Interviewer: The target is outer membrane protein TolC from Nitrincola.

Target sequence: MDDTQRAVTESTRTLLRTLQTSVQSVKAREQSILSRETALRATEEGFNVGTRNVVDVLQAEQALFEARLAYSNARIDHVNTLFRFKQTLGTLSPEDVTALDNWLLERD

Starting binder sequence: MKFSKRTIKVIKRRLKRALRKLENSEEADDPYVQLLMSMIREAIEEVEENPDGDVNLEKVLPFVLSADFL

Folding the sequences together gives this model.
């Protein structure tokens, strides 16, 4: 029984970290889009003045597309993680709630 | 299940901050952002309707934790 309660608490902590990581991934993928947009603009300017070729532009466009796809996937992952966490919360004990209460106050 | 009064204050503050950020976002019309705003509004309502701290954790806690990073 004590081992089972400990295991539930550790599963909850793992989901908390997964939730934090999923949100950080969304933010990181947004920054990747901004970086790829800047790179594409620079490559397009190089093409226009003759220092880059059309292959360079197509590769930059593909990189931007891939970054946008990764951003969309990160948002879907965040939503899925939210629902998994909600399902797990239905099984928490009073001790788990106390630990979460302290954890929230510690971070703030 | 009950959170402390101090924790409820923190939760409410974080939820309202996150909601304002999302409402002011350039992507406010995005289905992902609209879903988050809807769920955060429900979480705020749950907290305000239960001032004793006896809130439905499923409605509240995931969005508080996400709010720090939004």
């Amino acid at each position: 029984m004590d081992d089972t309660q400990r295991a539930v608490t550790e599963s909850t902590r793992t989901l908390l970290r997964t939730l934090q990581t999923s949100v950080q991934s969304v933010k990181a993928r947004e920054q990747s889009i901004l970086s790829r947009e800047t790179a594409l603009r620079a490559t397009e300017e190089g093409f226009n003045v003759g220092t880059r070729n059309v292959v360079d532009v197509l590769q930059a466009e593909q990189a931007l597309f891939e970054a946008r796809l990764a951003y969309s996937n990160a948002r879907i992952d965040h939503v899925n993680t939210l629902f998994r966490f909600k399902q797990t919360l239905g099984t928490l004990s009073p001790e788990d709630v106390t630990a979460l209460d302290n954890w929230l106050l510690e971070r703030d | 299940m009950k959170f402390s009064k101090r924790t409820i204050k923190v939760i409410k503050r974080r939820l309202k901050r996150a909601l304002r950020k999302l409402e002011n976002s350039e992507e406010a019309d995005d289905p992902y952002v609209q879903l988050l705003m809807s769920m955060i509004r429900e979480a705020i309502e749950e907290v305000e309707e239960n001032p004793d701290g006896d809130v439905n954790l499923e409605k509240v806690l995931p969005f508080v934790l996400s709010a720090d990073f939004l």

Designer: Every structure and binding outcome here is computed, with verdicts drawn from modelled interfaces rather than measurements.

Interviewer: In the first trial, do the binder substitutions E27->Q, Y32->E and L57->N make the predicted association less stable?

Designer: Yes, it becomes less stable. They remove a loop charge, an aromatic ring in helix 2 and a hydrophobic side chain in helix 3. Neither version docks convincingly, so contacts cannot explain the drop. The starting sequence remains the working design.

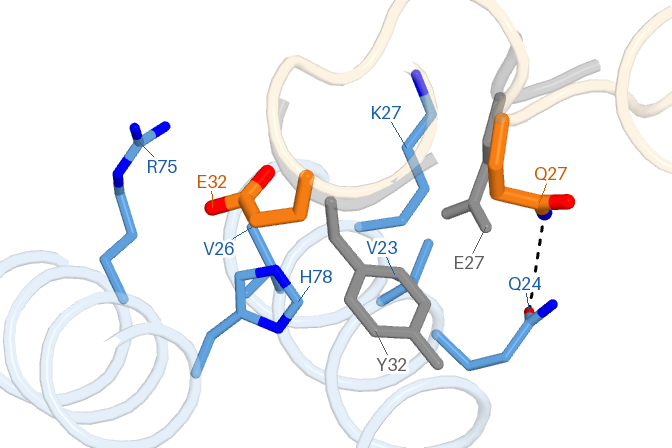
Binder Y32->E and E27->Q near target K27, R75 and H78, with the old binder overlaid on the new pose, old side chains gray, new ones orange and target residues blue. Dashes in these pictures mark polar contacts in a single prediction; the text follows the consensus of the predictions, so the two can differ.

Interviewer: Is predicted binding preserved, improved or reduced following F3->V, L36->E and F69->Q?

Designer: Reduced. Hydrophobic side chains in the opening loop and helices 2 and 3 become smaller or polar, but the binder's placement is still too uncertain to suggest a cause.

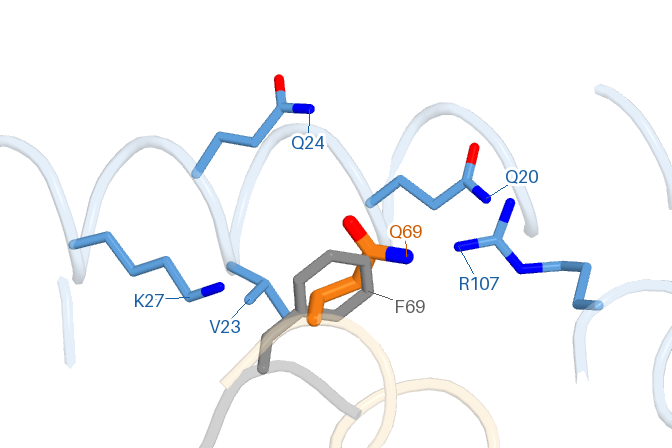
Binder F69->Q with target Q20, V23 and Q24.

Interviewer: How would V10->H, Y32->W and L70->T change the interaction?

Designer: They would weaken it, the model predicts. Helix 1 and the chain's end become more polar, and helix 2 gains a larger ring. Again there are no trustworthy contacts to interpret.

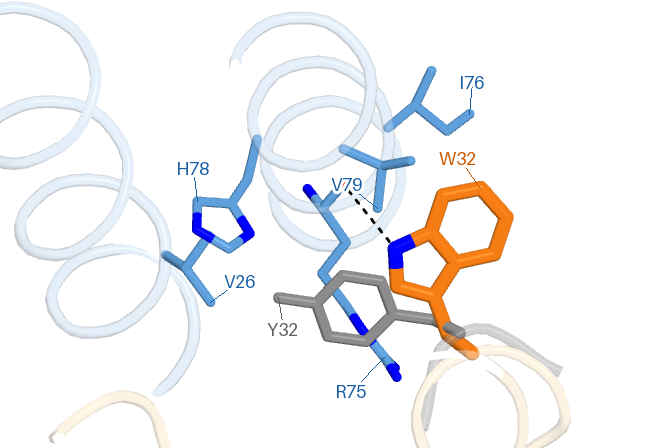
Binder Y32->W with target R75, H78 and V79.

Interviewer: Should the variant with T7->A, L35->F and L65->I bind worse than the working design?

Designer: No, it is predicted to bind far better, and becomes the working design. A defined complex now appears. In helix 3, I65 nestles among target L16, L19, F85 and W103, a hydrophobic patch suited to its branched side chain. F35 in helix 2 rests against target V79, while A7 in helix 1 only grazes target D101, L104 and L105. Better hydrophobic fit is a plausible reason, though no single substitution can take the credit.

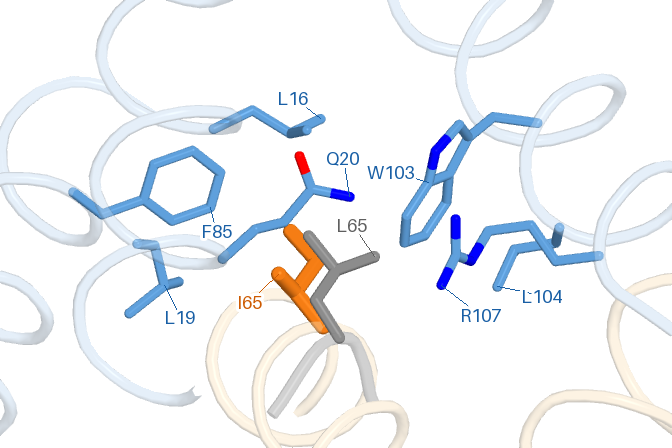
Binder L65->I with target L16, L19, F85 and W103.

Interviewer: What about I11->G with P62->S? Worth it?

Designer: Probably not; binding is predicted to fall. Glycine gives up the contact between I11, in helix 1, and target L104. P62 in helix 3 lies against target F85, K86 and L89, whereas serine keeps only F85. Both lose nonpolar surface, which may outweigh new contacts elsewhere. The hydrogen bond from binder S66 to target H78 also goes.

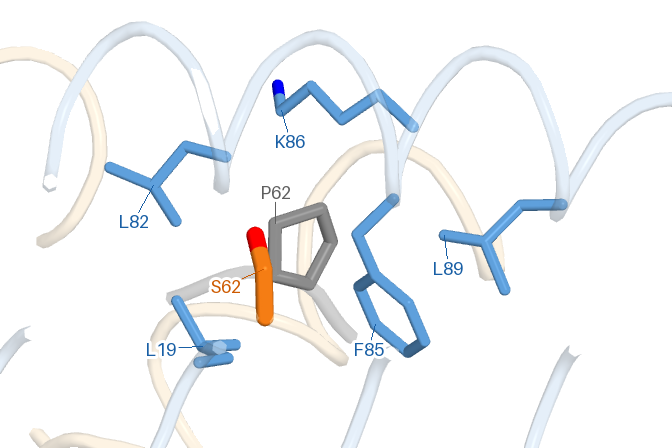
Binder P62->S with target F85, K86 and L89.

Interviewer: In the model, do E27->P, E58->L and P62->Q tighten or loosen the complex?

Designer: They loosen it greatly. The binder's loop residue E27, although near the like-charged target E30, forms a salt bridge with target R75 and a hydrogen bond with Y71. Proline can make neither. In helix 3, L58 adds target K86 to its L89 contact, but Q62 loses L89. The missing polar anchor probably contributes.

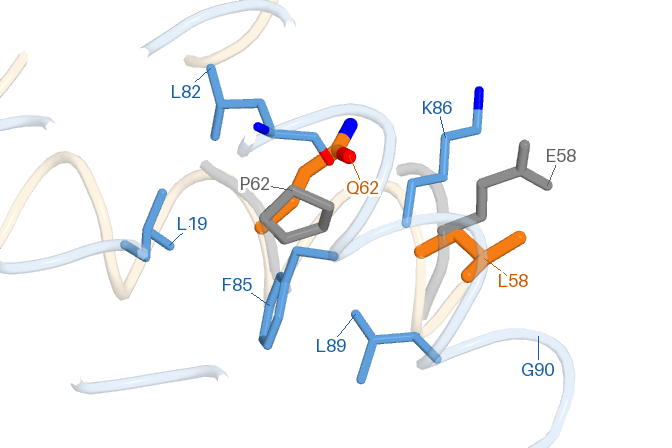
Binder P62->Q and E58->L with target F85, K86 and L89.

Interviewer: Do R14->L and P62->Q make the predicted association less stable?

Designer: Yes, much less, and the binder no longer has a reliable placement. R14 in helix 1 donates a hydrogen bond to the backbone of target R107, which leucine's side chain cannot do. Glutamine again puts a flexible polar group in place of the compact proline. Either could be responsible.

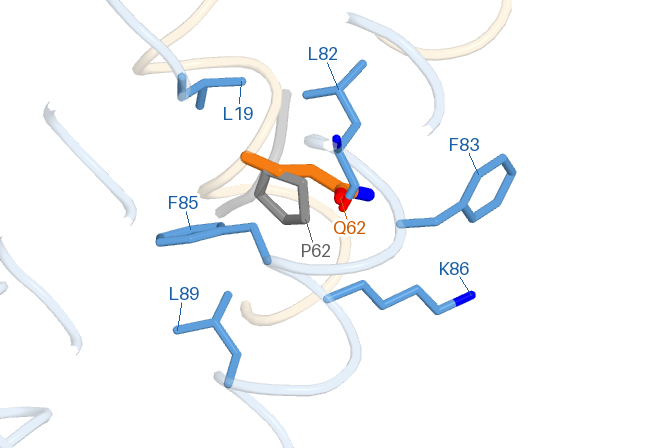
Binder P62->Q with target L82, F85, K86 and L89.

Interviewer: Following F35->H, L57->Y and S66->K, is predicted binding preserved, improved or reduced?

Designer: Sharply reduced, with no credible docking. Histidine offers a more polar ring to target V79, and tyrosine enlarges a residue that only brushes target L89, L92 and V97. In helix 3, a long, charged lysine replaces the small hydroxyl that bonds to target H78, and may not fit there.

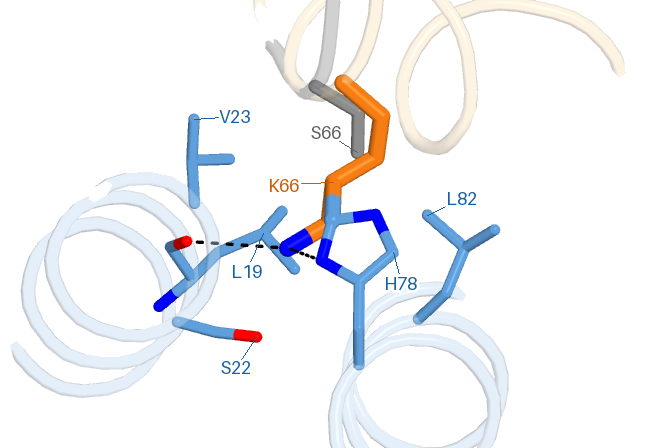
Binder S66->K with target V23, H78 and L82.

Interviewer: How would A7->L, F35->M and L70->S affect the interaction?

Designer: They would weaken it greatly in the prediction, leaving the arrangement unresolved. Leucine adds bulk near target L104 and L105, methionine removes the ring against V79, and serine takes away the binder's terminal hydrophobic contact with target V23. Crowding and lost packing are both possible.

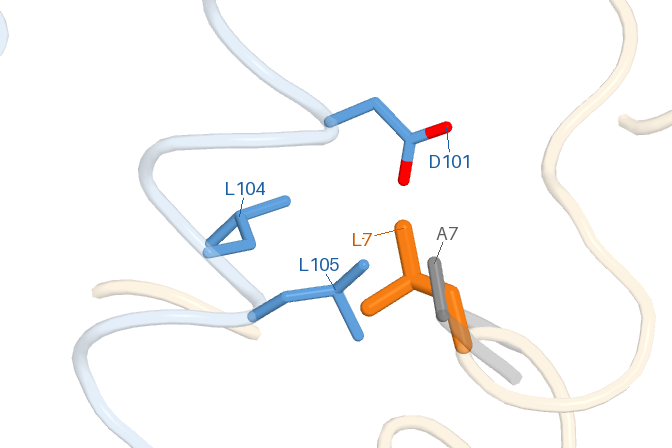
Binder A7->L with target D101, L104 and L105.

Interviewer: Should P62->L, D68->L and F69->L give worse binding than the working design?

Designer: Yes, far worse by prediction, and the model cannot place the binder. All three sit in helix 3. Leucine replaces the proline beside target F85, the aspartate paired with target R107, and the ring lying along target Q20, V23 and Q24. Hydrophobicity alone seems a poor stand-in for their shapes and chemistry.

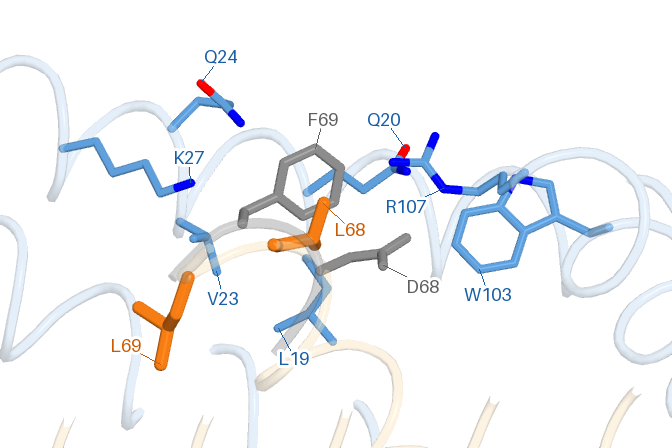
Binder F69->L and D68->L with target Q20, V23, Q24 and R107.

Interviewer: Is K2->R with F35->L worth trying?

Designer: Probably not; a large fall in binding is predicted, and the defined complex is lost. K2, in the opening loop, hardly reaches target V97, and arginine keeps its charge. That makes the loss of F35's broad ring against target V79 the likelier cause, though it is not isolated.

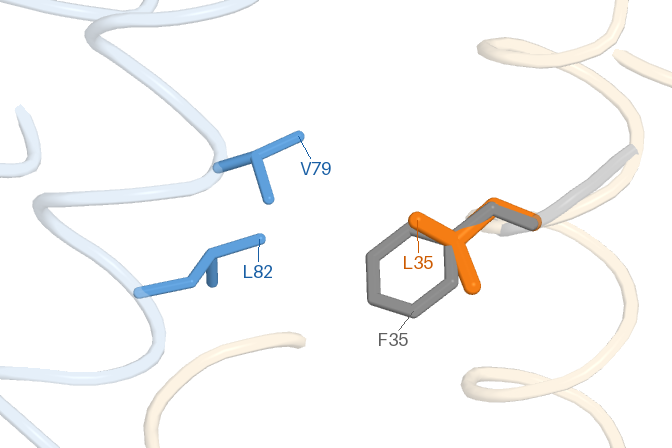
Binder F35->L with target V79 and L82.

Interviewer: Do E58->Q, L61->A and L70->A tighten or loosen the modelled complex?

Designer: They loosen it. Q58 gains a hydrogen bond to the backbone of target K86. But shrinking L61 in helix 3 gives up target L89 and L100, while A70 loses target V23 and the backbone hydrogen bond to K27. Binder R14 also lets go of target R107. The new contacts apparently do not compensate.

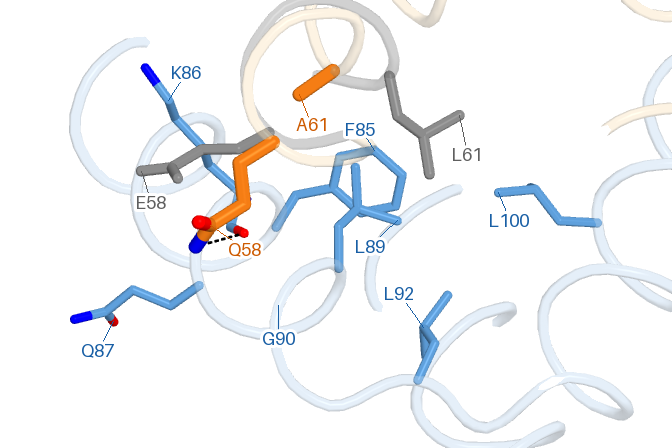
Binder L61->A and E58->Q with target F85, K86, L89 and L100.

Interviewer: Is the predicted association less stable with F35->V, S66->A and F69->L?

Designer: Yes, far less, with no dependable docking. Each side chain shrinks, removing the ring at target V79, the hydroxyl at H78 and the ring at V23. These losses could well add up.

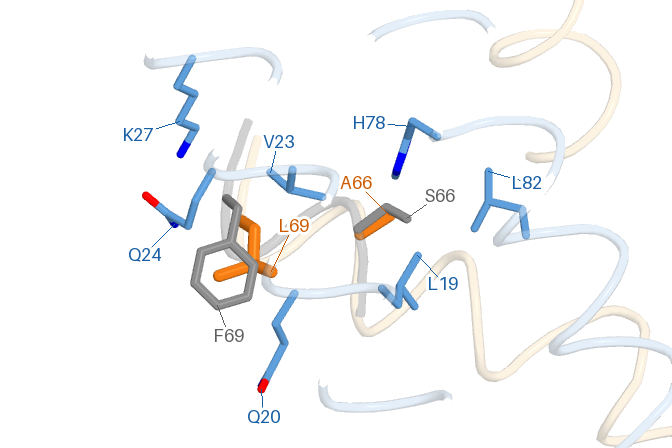
Binder F69->L and S66->A with target Q20, V23 and H78.

Interviewer: Do M1->Y, Y32->D and P62->V preserve, improve or reduce predicted binding?

Designer: They reduce it heavily, and the binder's position becomes uncertain. Y32 in helix 2 lies along target R75, H78 and V79 and hydrogen bonds to H78, a span that short aspartate is unlikely to cover. The flexible M1 against target L92, S93 and V97 is also replaced, as is P62, so the blame cannot be assigned.

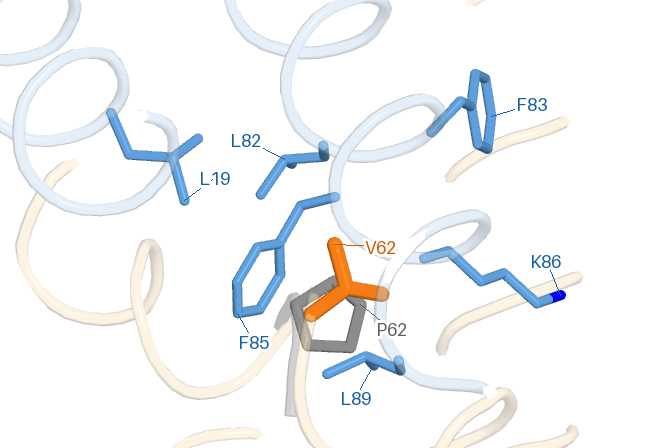
Binder P62->V with target F85, K86 and L89.

Interviewer: How would M1->P, L61->F and I65->L alter the interaction?

Designer: The model says they would weaken it. P1 makes no lasting target contact, and F61 trades target L89 and L100 for L16. L65 keeps only target L16, losing L19, F85 and W103. Leucine and isoleucine are the same size, so branching may matter here, although the new ring at 61 could also shift the helix.

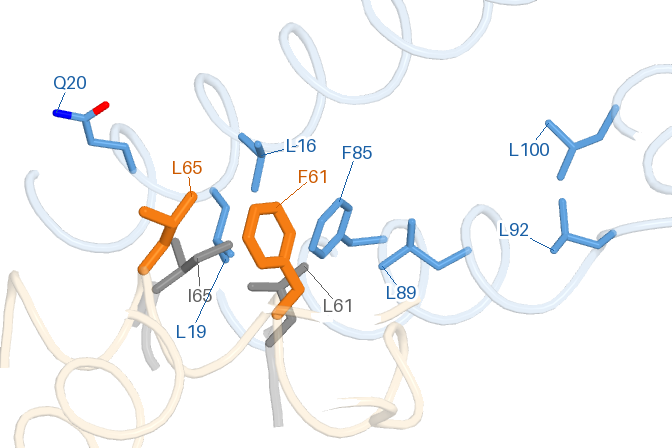
Binder L61->F and I65->L with target L16, L19, F85 and L100.

Interviewer: Should the F3->L, M39->E and D68->M variant bind worse than the working design?

Designer: No, it is expected to bind better, and becomes the working design. M68 exchanges the salt bridge with target R107 for packing against both R107 and W103, and binder F69 now reaches W103 too. A long, flexible side chain may suit that surface. E39 in helix 2 merely skims target K86. L3 keeps target D101 but loses V97, L100 and L104, so the contacts only partly explain the gain.

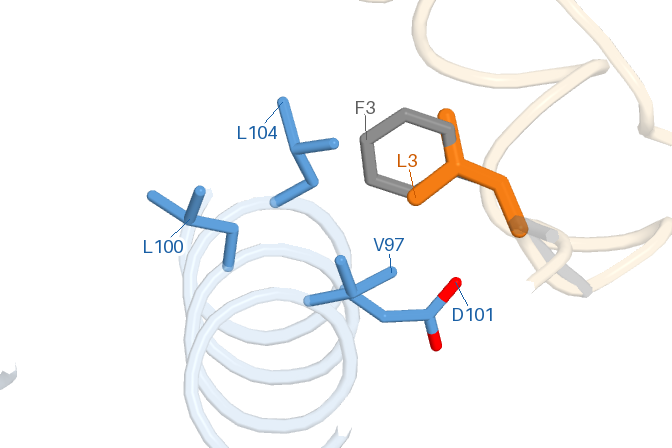
Binder F3->L with target V97, L100, D101 and L104.

Interviewer: Would L3->F, R14->Q and P62->F be worth making?

Designer: Probably not; predicted binding falls steeply. F3 regains target L104, but the shorter Q14 loses the hydrogen bond to the backbone of target R107. F62 picks up target L82 while losing L89, and binder V64 leaves target L104. The larger ring may be displacing helix 3.

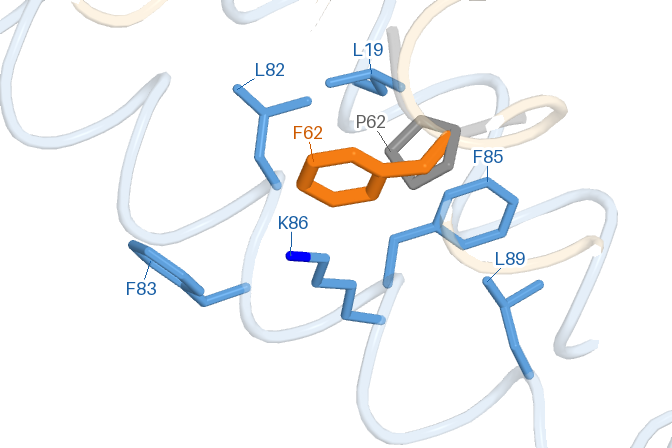
Binder P62->F with target L82, F85, K86 and L89.

Interviewer: In the model, do R17->K and S66->T tighten or loosen the complex?

Designer: They tighten it, and both carry forward. Position 17 in helix 1 has no persistent target contact either way. T66 keeps the hydrogen bond to target H78 and adds packing against H78 and V23. Its extra methyl group is the likely reason, although the substitutions come as a pair.

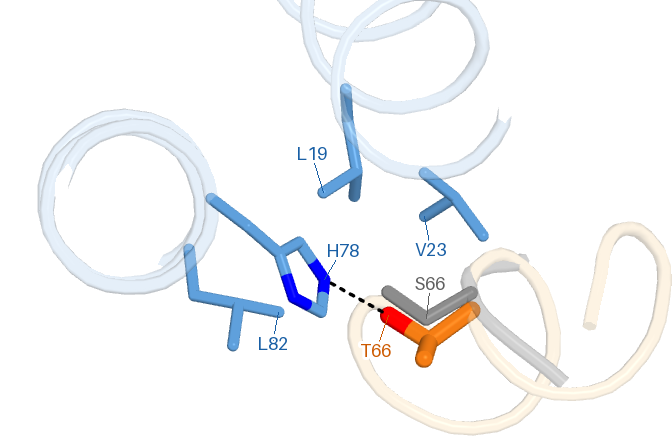
Binder S66->T with target L19, V23, H78 and L82.

Interviewer: Which design is best overall?

Designer: That last one, with a confidently modelled interface and far better predicted binding than the start. It carries F3->L, T7->A, R17->K, L35->F, M39->E, L65->I, S66->T and D68->M.

Final binder sequence: MKLSKRAIKVIKRRLKKALRKLENSEEADDPYVQFLMSEIREAIEEVEENPDGDVNLEKVLPFVITAMFL

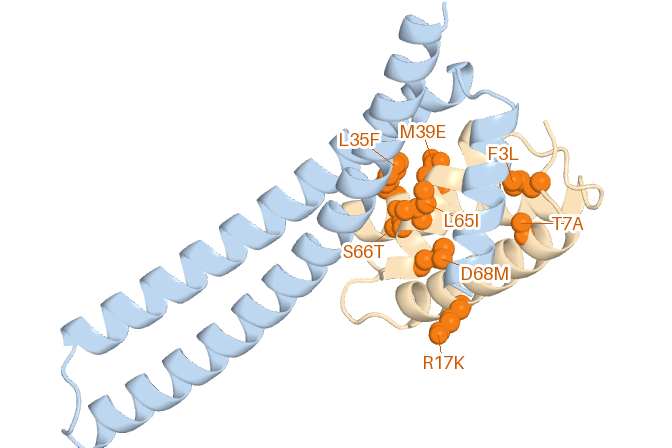
The final complex, with the target pale blue, the binder pale orange and side chains that differ from the start as orange spheres.

Interviewer: So what does this target want from a binder?

Designer: The predictions favor a closely fitted, mostly hydrophobic helix 3. That means compact P62 against target F85, K86 and L89, branched I65 among target L16, L19, F85 and W103, and small, hydroxyl-bearing T66 at target H78. Flexible M68 and aromatic F69 cover target W103 and R107, while leucines at 61 and 70 meet target L89 and V23. In helix 2, they favor the aromatics Y32 and F35 along target R75, H78 and V79.

Polar anchors complete the modelled interface: binder E27 and D30 pair with target R75, R13 pairs with target D108, and R14 bonds to the backbone of target R107.

The predictions argue against replacing P62, removing the ring at 35 or 69, shrinking the hydrophobic contacts at 11, 61 and 70, or giving up the hydrogen bonds at 14, 27 and 66. Since every trial combines substitutions, each of these preferences remains an inference.